Target, a histidine kinase from Gammaproteobacteria: MKKYLKILLPICLAAATPATMAAEKSFSLSGNVALTSDYIFRGVSQSNEKMAIQGGFDYEHKKGFYGGIWSSNVSSALYNGSGIETDLYFGFKGKFSSNFEYDVGFIEYSYPGSSPSTDYDEVYFGVSYKSFSAKYYAGVDAGNDELGDYFEVGYDLGLPKGFSVGFHVGDWDAVTATGDYTDYKISLARKFGGFDFELSYTDTDIKNDKLAEDRFVLTISKSL

Starting nanobody binder, numbered sequentially rather than by an antibody scheme: QVQLVESGGGLVQAGASLRLSCAASGSISIKVFSQMGWYRQAPGKQRELVAAIDAFRGITNYADSVKGRFTISRDRAKNMVYLQMNSLKPEDTAVYYCNFKEVDGDDEEVSWGQGTQVTVSS

Predicted structure:
Amino acid sequence: MKKYLKILLPICLAAATPATMAAEKSFSLSGNVALTSDYIFRGVSQSNEKMAIQGGFDYEHKKGFYGGIWSSNVSSALYNGSGIETDLYFGFKGKFSSNFEYDVGFIEYSYPGSSPSTDYDEVYFGVSYKSFSAKYYAGVDAGNDELGDYFEVGYDLGLPKGFSVGFHVGDWDAVTATGDYTDYKISLARKFGGFDFELSYTDTDIKNDKLAEDRFVLTISKSL
Amino acid sequence: QVQLVESGGGLVQAGASLRLSCAASGSISIKVFSQMGWYRQAPGKQRELVAAIDAFRGITNYADSVKGRFTISRDRAKNMVYLQMNSLKPEDTAVYYCNFKEVDGDDEEVSWGQGTQVTVSS
């Protein structure tokens, strides 16, 4: 699993597949599970600096359509009484060339039980070239066009013996009182024993907010 | 400590509009998980949420009774929050309070203004 906060895979139709349909190779279904010491989203703790269990299911069609669902526990104090985030996403991905890929999609972050609601929608567009990636997200609301946007760039380098190193910088252009901020992440990952281990160091330039301070995060995950 | 001052209340006839303003001042340390909002309290009733806007994503929330008529907005440069109230009804009569809320760990810290009276005559 890459260090993304979310897994973007095809929509799962959950269709019962007769034995003849099981022979088709037009799509894939997959899952993931993770245990993390702190759920960090764009440099900010979502779990109030506590552990989170995370996971989801993904559908990907060979033509590039995908959809999925992902969840994590979150702090109910931060999310108006909701202890869980459930994300629904779908989109389309493909290639401009063998090394140059794109991804365009939609994601809904939902927090069932929050009152008032903290649900949030984004549309996104991403590109990657070899180890480099860039992705832009724009907030979407039918009745409010003053939502913020987010831009991130990343560099991921595979190393021998199952190691990899990742770098990330993101820029939040908020319309809120917190203003704009930048987040940073450096990570070291290794595949070992059928699991993916990641140790990361995250930080932001936000001042006077404990949830946005620098920290180490350990994540253990597995693709299913 | 954030200090909040409301203005813009008054007496109007049903169907009119008002715009409430809330100025935030003082020593401001605004956290990612913070919210500004408008509450109202009619005589003999509990204070109820009217509209809120969060700091992190700019998400707005409205009471069902005001959806489509009221709009919350913000001016980041002036540290101002506004409530545009259109198509006012007599049942909108209340004292309107601005608030600022933030979460620190498990604790919620809330600051309130002194309130502004809105009276809608039939």
């Amino acid at each position: 699993m890459k260090k993304y906060l979310k897994i973007l895979l095809p929509i799962c139709l959950a269709a019962a597949t007769p034995a003849t349909m099981a022979a088709e190779k037009s799509f894939s279904l997959s899952g993931n599970v993770a245990l993390t010491s702190d759920y960090i989203f764009r440099g900010v703790s979502q779990s109030n600096e506590k552990m989170a269990i995370q996971g989801g299911f993904d559908y990907e069609h060979k033509k590039g359509f995908y959809g999925g669902i992902w969840s994590s526990n979150v702090s109910s104090a931060l999310y108006n009484g909701s202890g869980i985030e459930t994300d629904l996403y779908f989109g389309f991905k493909g290639k401009f060339s063998s090394n140059f890929e794109y991804d365009v999609g939609f994601i809904e972050y939902s927090y069932p039980g929050s009152s008032p609601s903290t649900d949030y929608d984004e549309v996104y567009f991403g590109v990657s070239y070899k180890s480099f990636s860039a992705k832009y997200y724009a907030g979407v609301d039918a009745g409010n066009d003053e939502l913020g946007d987010y831009f991130e760039v990343g560099y991921d380098l595979g190393l021998p013996k199952g190691f990899s190193v990742g770098f990330h910088v993101g820029d939040w252009d908020a319309v809120t009182a917190t203003g704009d901020y930048t987040d940073y992440k450096i990570s070291l990952a290794r595949k070992f024993g059928g699991f993916d281990f990641e140790l990361s160091y995250t930080d932001t330039d936000i001042k006077n907010d404990k949830l946005a301070e620098d920290r180490f995060v350990l994540t253990i995950s597995k693709s299913l | 400590q954030v200090q909040l001052v409301e203005s813009g209340g008054g007496l109007v006839q049903a169907g009119a509009s008002l715009r409430l303003s809330c100025a935030a001042s003082g020593s401001i340390s605004i956290k990612v998980f913070s919210q500004m909002g408008w509450y109202r309290q009619a005589p003999g009733k509990q204070r109820e949420l009217v509209a809120a806007i969060d700091a992190f994503r700019g998400i707005t929330n409205y009471a069902d009774s005001v959806k489509g008529r009221f709009t919350i907005s913000r001016d980041r440069a002036k540290n101002m929050v506004y409530l545009q109230m259109n198509s006012l009804k007599p049942e909108d009569t209340a004292v309107y309070y601005c608030n600022f809320k933030e979460v620190d760990g498990d604790d919620e810290e809330v600051s309130w203004g002194q309130g502004t009276q809105v009276t809608v005559s039939s």

All structures and binding outcomes here are computed predictions, and none has been measured.

## Mutant 1: position 57

How does changing binder arginine 57 to valine affect the bound state?

Result: Its predicted stability is about the same, so the starting design stays. Valine still packs against target Tyr120 and Trp172 but cannot make arginine's hydrogen bond to target Tyr111. The pose shifts, and new contacts from binder Gln35 and Ala55 may offset the losses.

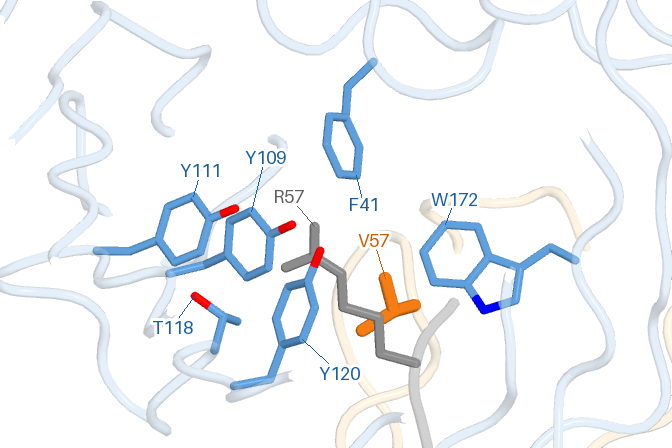
Arginine 57 to valine near target Tyr111, Tyr120 and Trp172, with the old side chain gray, the new one orange and target residues blue. Each close-up shows one of several predicted models, with close polar atoms joined by dashes; only those that persist from model to model count as bonds in the text.

## Mutant 2: position 29

Would changing serine 29 to arginine make the binder hold on more firmly?

Result: No, the modelled grip is about as firm as before, and serine stays. Serine grazes target Asn208, whereas arginine reaches target Lys207 and hydrogen-bonds to its backbone. Binder Ile59 loses contact with target Thr118, perhaps cancelling the gain.

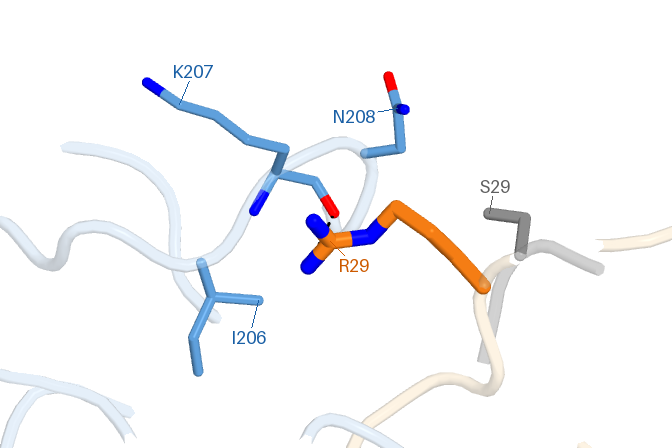
Serine 29 to arginine near target Ile206, Lys207 and Asn208.

## Mutant 3: positions 29 and 56

Do serine 29 to glutamate and phenylalanine 56 to tryptophan make the binder a weaker or stronger partner?

Result: Stronger, by prediction, and both substitutions carry forward. Glu29 hydrogen-bonds to target Asn208. In CDR2, Trp56 keeps phenylalanine's contacts, adds packing against target Val44, Gln46 and Trp172, and hydrogen-bonds to target Tyr181. The larger ring plausibly fills this aromatic patch better, though neither substitution is tested alone.

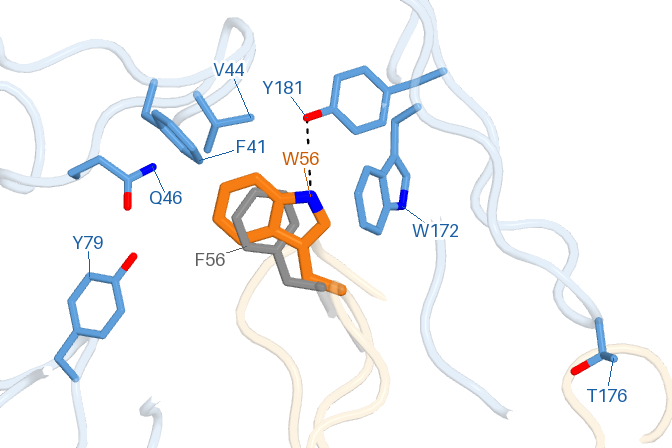
Phenylalanine 56 to tryptophan among target Phe41, Val44, Trp172 and Tyr181.

## Mutant 4: positions 54 and 104

Is binding lost on changing binder aspartate 54 to phenylalanine and aspartate 104 to serine?

Result: No, predicted binding improves, and both are kept. Neither aspartate has a steady target contact, nor does Ser104, but Phe54 rests against target Tyr79 and Thr118. Binder Trp56 also switches its side-chain hydrogen bond from target Tyr181 to Tyr79. Added packing, reduced negative charge or both could be responsible.

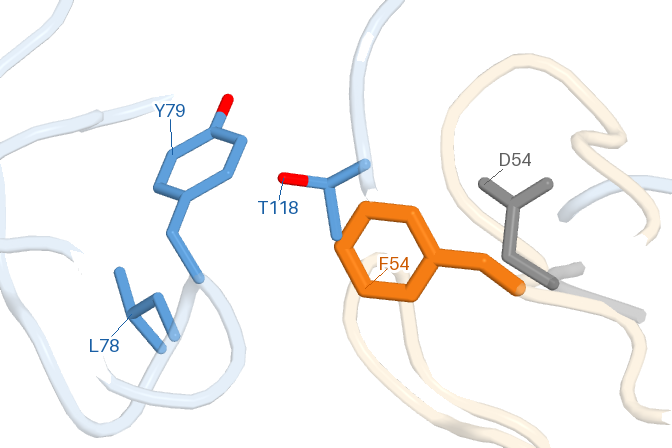
Aspartate 54 to phenylalanine beside target Leu78, Tyr79 and Thr118.

## Mutant 5: position 52

Does changing binder alanine 52 to glycine give tighter binding than the best design so far?

Result: No, computed binding is essentially unchanged, so alanine stays. Its methyl group only brushes target Pro116, and removing so marginal a contact seems to cost little.

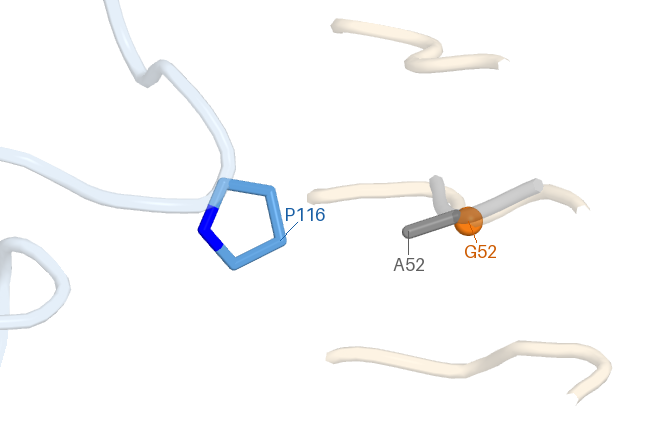
Alanine 52 to glycine near target Pro116.

## Mutant 6: position 55

Would a binder with alanine 55 changed to asparagine be preferred over the best design so far?

Result: Yes, it is predicted to bind better, and Asn55 carries forward. Both side chains lie against target Ala177. Elsewhere, binder Arg76 gains a hydrogen bond to that alanine's backbone, and binder Ser104 bonds to target Asp209 and the Lys210 backbone. The benefit may therefore be indirect.

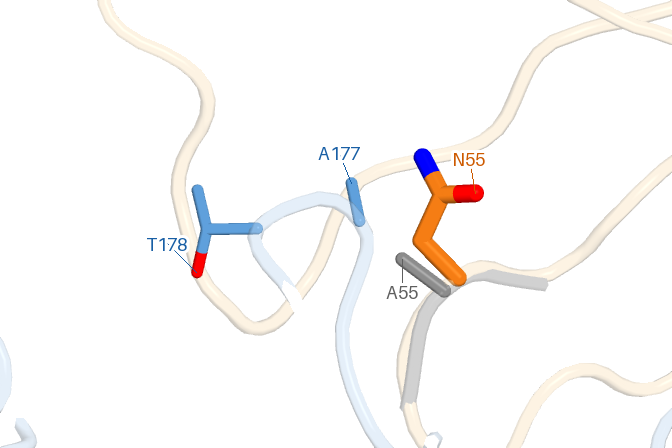
Alanine 55 to asparagine beside target Ala177 and Thr178.

## Mutant 7: position 104

What does changing binder serine 104 to lysine do to the bound state?

Result: Its modelled stability barely moves, and serine stays. Lysine gives up serine's hydrogen bonds to target Asp209 and Lys210 and finds no steady partner. Nearby in CDR3, binder Asp106 gains a salt bridge to target Lys50, which may compensate.

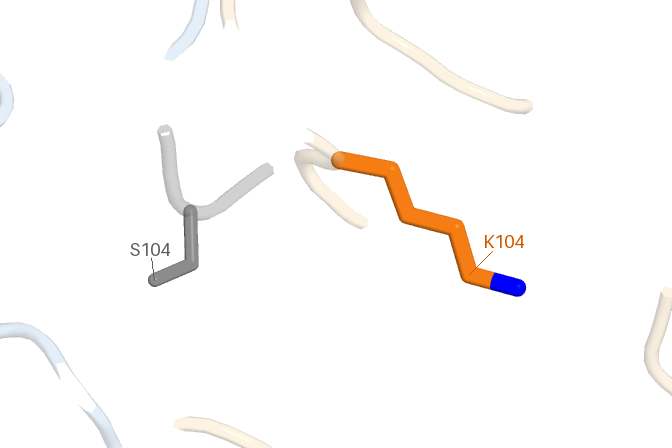
Serine 104 to lysine, with the old binder overlaid on the new pose and no target residue close enough to draw.

## Mutant 8: positions 28 and 29

Would isoleucine 28 to phenylalanine and glutamate 29 to threonine give the binder a firmer hold?

Result: No, the expected hold is much the same, and neither is kept. Position 28 has no steady target contact with either side chain. Thr29 packs against target Asn208, which Glu29 by now only grazes, but closer contact here apparently adds little.

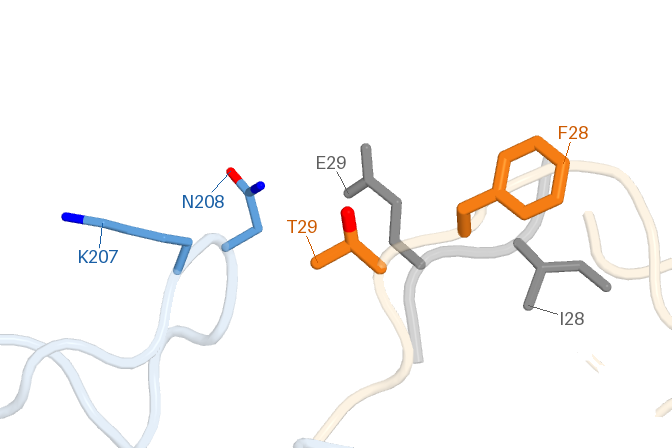
Isoleucine 28 to phenylalanine and glutamate 29 to threonine, with target Lys207 and Asn208.

## Mutant 9: positions 31 and 105

Is the binder a weaker or stronger partner after changing lysine 31 to asparagine and glycine 105 to threonine?

Result: Far weaker, the prediction says, and both are discarded. Asn31 still touches target Asp209 but lacks lysine's positive charge and its hydrogen bond to the target Asn208 backbone. Binder Val32 loses its packing against target Ile206 and Asp209. Thr105 keeps the backbone hydrogen bond to target Asn48, though it may restrict a loop shape that glycine allows. Either substitution could be to blame.

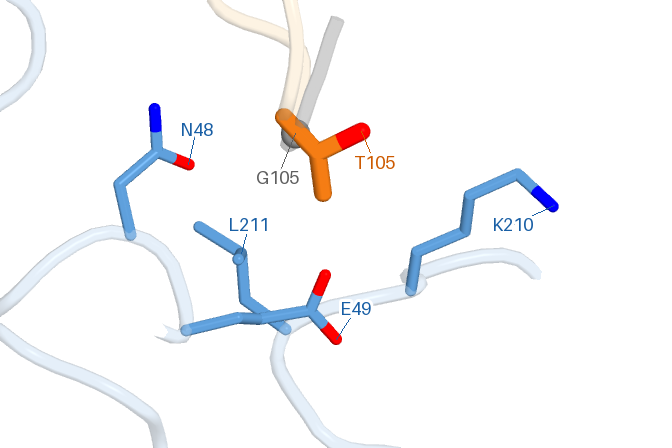
Glycine 105 to threonine near target Asn48, Glu49, Lys210 and Leu211.

## Mutant 10: position 32

Does changing binder valine 32 to proline cost any binding?

Result: Yes, predicted binding declines, so valine stays. Proline still packs against target Ile206, but valine's backbone hydrogen bond to target Asp209 disappears. Proline has no backbone NH to donate, which probably contributes. Binder Trp56 also loses its hold on target Tyr79.

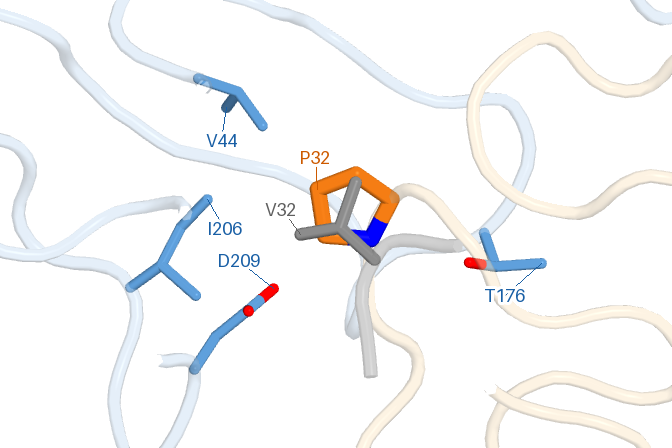
Valine 32 to proline near target Val44, Ile206 and Asp209.

## Mutant 11: positions 55 and 61

Does the binder attach more tightly with asparagine 55 changed to aspartate and asparagine 61 to methionine?

Result: No, computed binding is weaker, and both asparagines stay. Asp55 keeps the contact with target Ala177 but adds a negative charge. Met61 still touches target Pro116, yet loses asparagine's packing against target Ser117 and the hydrogen bond to its backbone. That lost bond is a plausible cause, although the two effects cannot be separated.

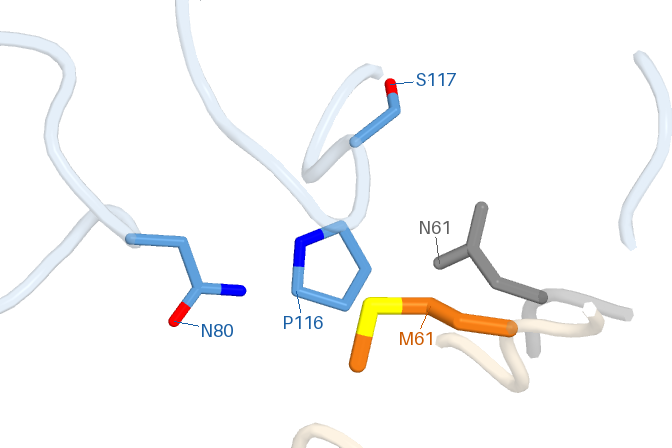
Asparagine 61 to methionine near target Asn80, Pro116 and Ser117.

## Mutant 12: positions 32 and 61

Would changing binder valine 32 to arginine and asparagine 61 to methionine be preferable for engaging the target?

Result: No, the best design so far is predicted to bind far better and is retained. Met61 again loses target Ser117. Arg32 keeps the backbone bond to target Asp209 and reaches target Gly179 and Tyr181, while binder Arg57 loses target Tyr111 and Trp172. A long, charged side chain in valine's place may disturb the neighbouring interface, but it is not tested alone.

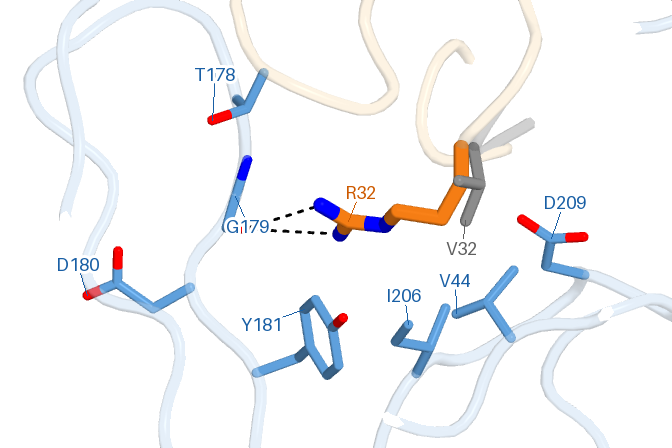
Valine 32 to arginine among target Gly179, Tyr181, Ile206 and Asp209.

## Mutant 13: positions 54 and 60

How does the bound state respond to changing binder phenylalanine 54 to arginine and threonine 60 to isoleucine?

Result: Its predicted stability is about equal, and neither is adopted. Arg54 preserves the packing against target Tyr79 and Thr118 and hydrogen-bonds to the target Leu78 backbone. Where threonine skims target Asn144, Ile60 lies against both it and target Glu146. A ring at 54 may thus be dispensable, unless Ile60 masks its loss.

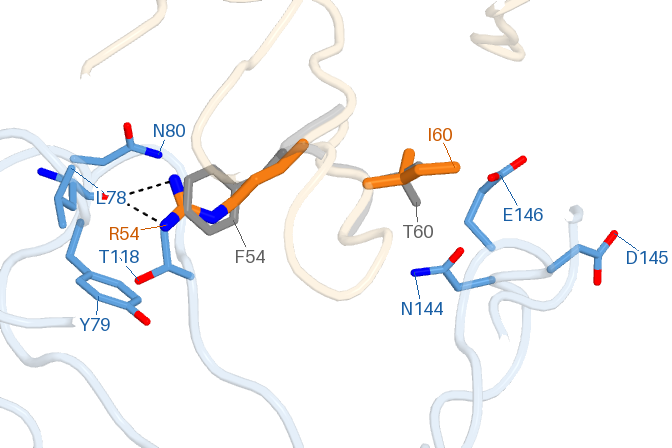
Phenylalanine 54 to arginine and threonine 60 to isoleucine, with target Tyr79, Thr118, Asn144 and Glu146.

## Mutant 14: positions 29 and 103

Would the binder grip more firmly with glutamate 29 changed to aspartate and valine 103 to tryptophan?

Result: No, less firmly in the model, so both are dropped. Asp29 gains a hydrogen bond to target Asn208. Trp103 keeps valine's packing against target Ala77 and Leu78 and bonds to the Ala77 backbone. Binder Ser104 loses its hydrogen bonds, but mutant 7 tolerates that loss, so the contacts do not fully explain the decline.

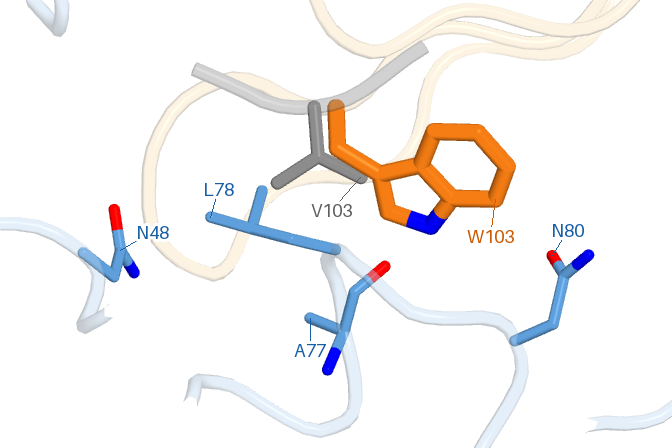
Valine 103 to tryptophan near target Asn48, Ala77, Leu78 and Asn80.

## What the predictions favor

The best design overall is mutant 6, predicted to bind far better than the start. It carries Glu29, Phe54, Asn55, Trp56 and Ser104.

Its sequence: QVQLVESGGGLVQAGASLRLSCAASGSIEIKVFSQMGWYRQAPGKQRELVAAIFNWRGITNYADSVKGRFTISRDRAKNMVYLQMNSLKPEDTAVYYCNFKEVSGDDEEVSWGQGTQVTVSS

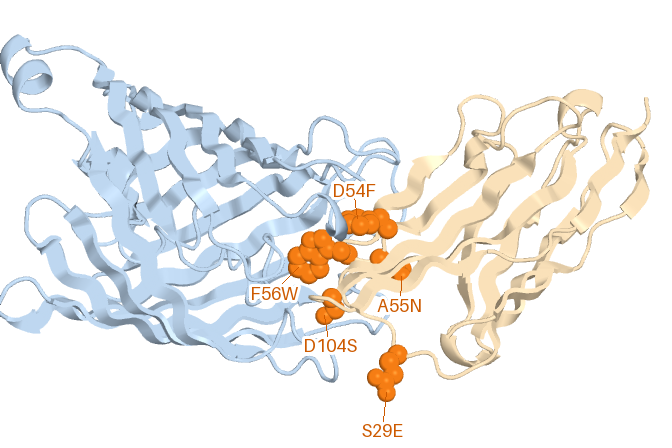
The final complex, with the target pale blue, the binder pale orange and side chains that differ from the start as orange spheres.

The predictions favor an interface built around CDR2. A large aromatic residue at binder position 56 faces target Phe41, Trp172 and Tyr181, and a side chain at 54 reaches far enough to pack against target Tyr79 and Thr118, although each arrives with a second substitution. Asparagine is preferred to alanine at 55, and a polar side chain at 61 appears useful for bonding to the target Ser117 backbone.

In the binder's CDR1, they favor keeping Lys31 and a compact, nonpolar Val32 whose backbone can bond to target Asp209. In CDR3, they favor keeping Val103 and Gly105 small. The alternatives tried at 28, 52, 57 and 60 bring no predicted gain.

The clearest substitution to avoid is proline at 32. Predicted binding also falls with Asp55 plus Met61 or Asp29 plus Trp103, and falls sharply with Asn31 plus Thr105 or Arg32 plus Met61.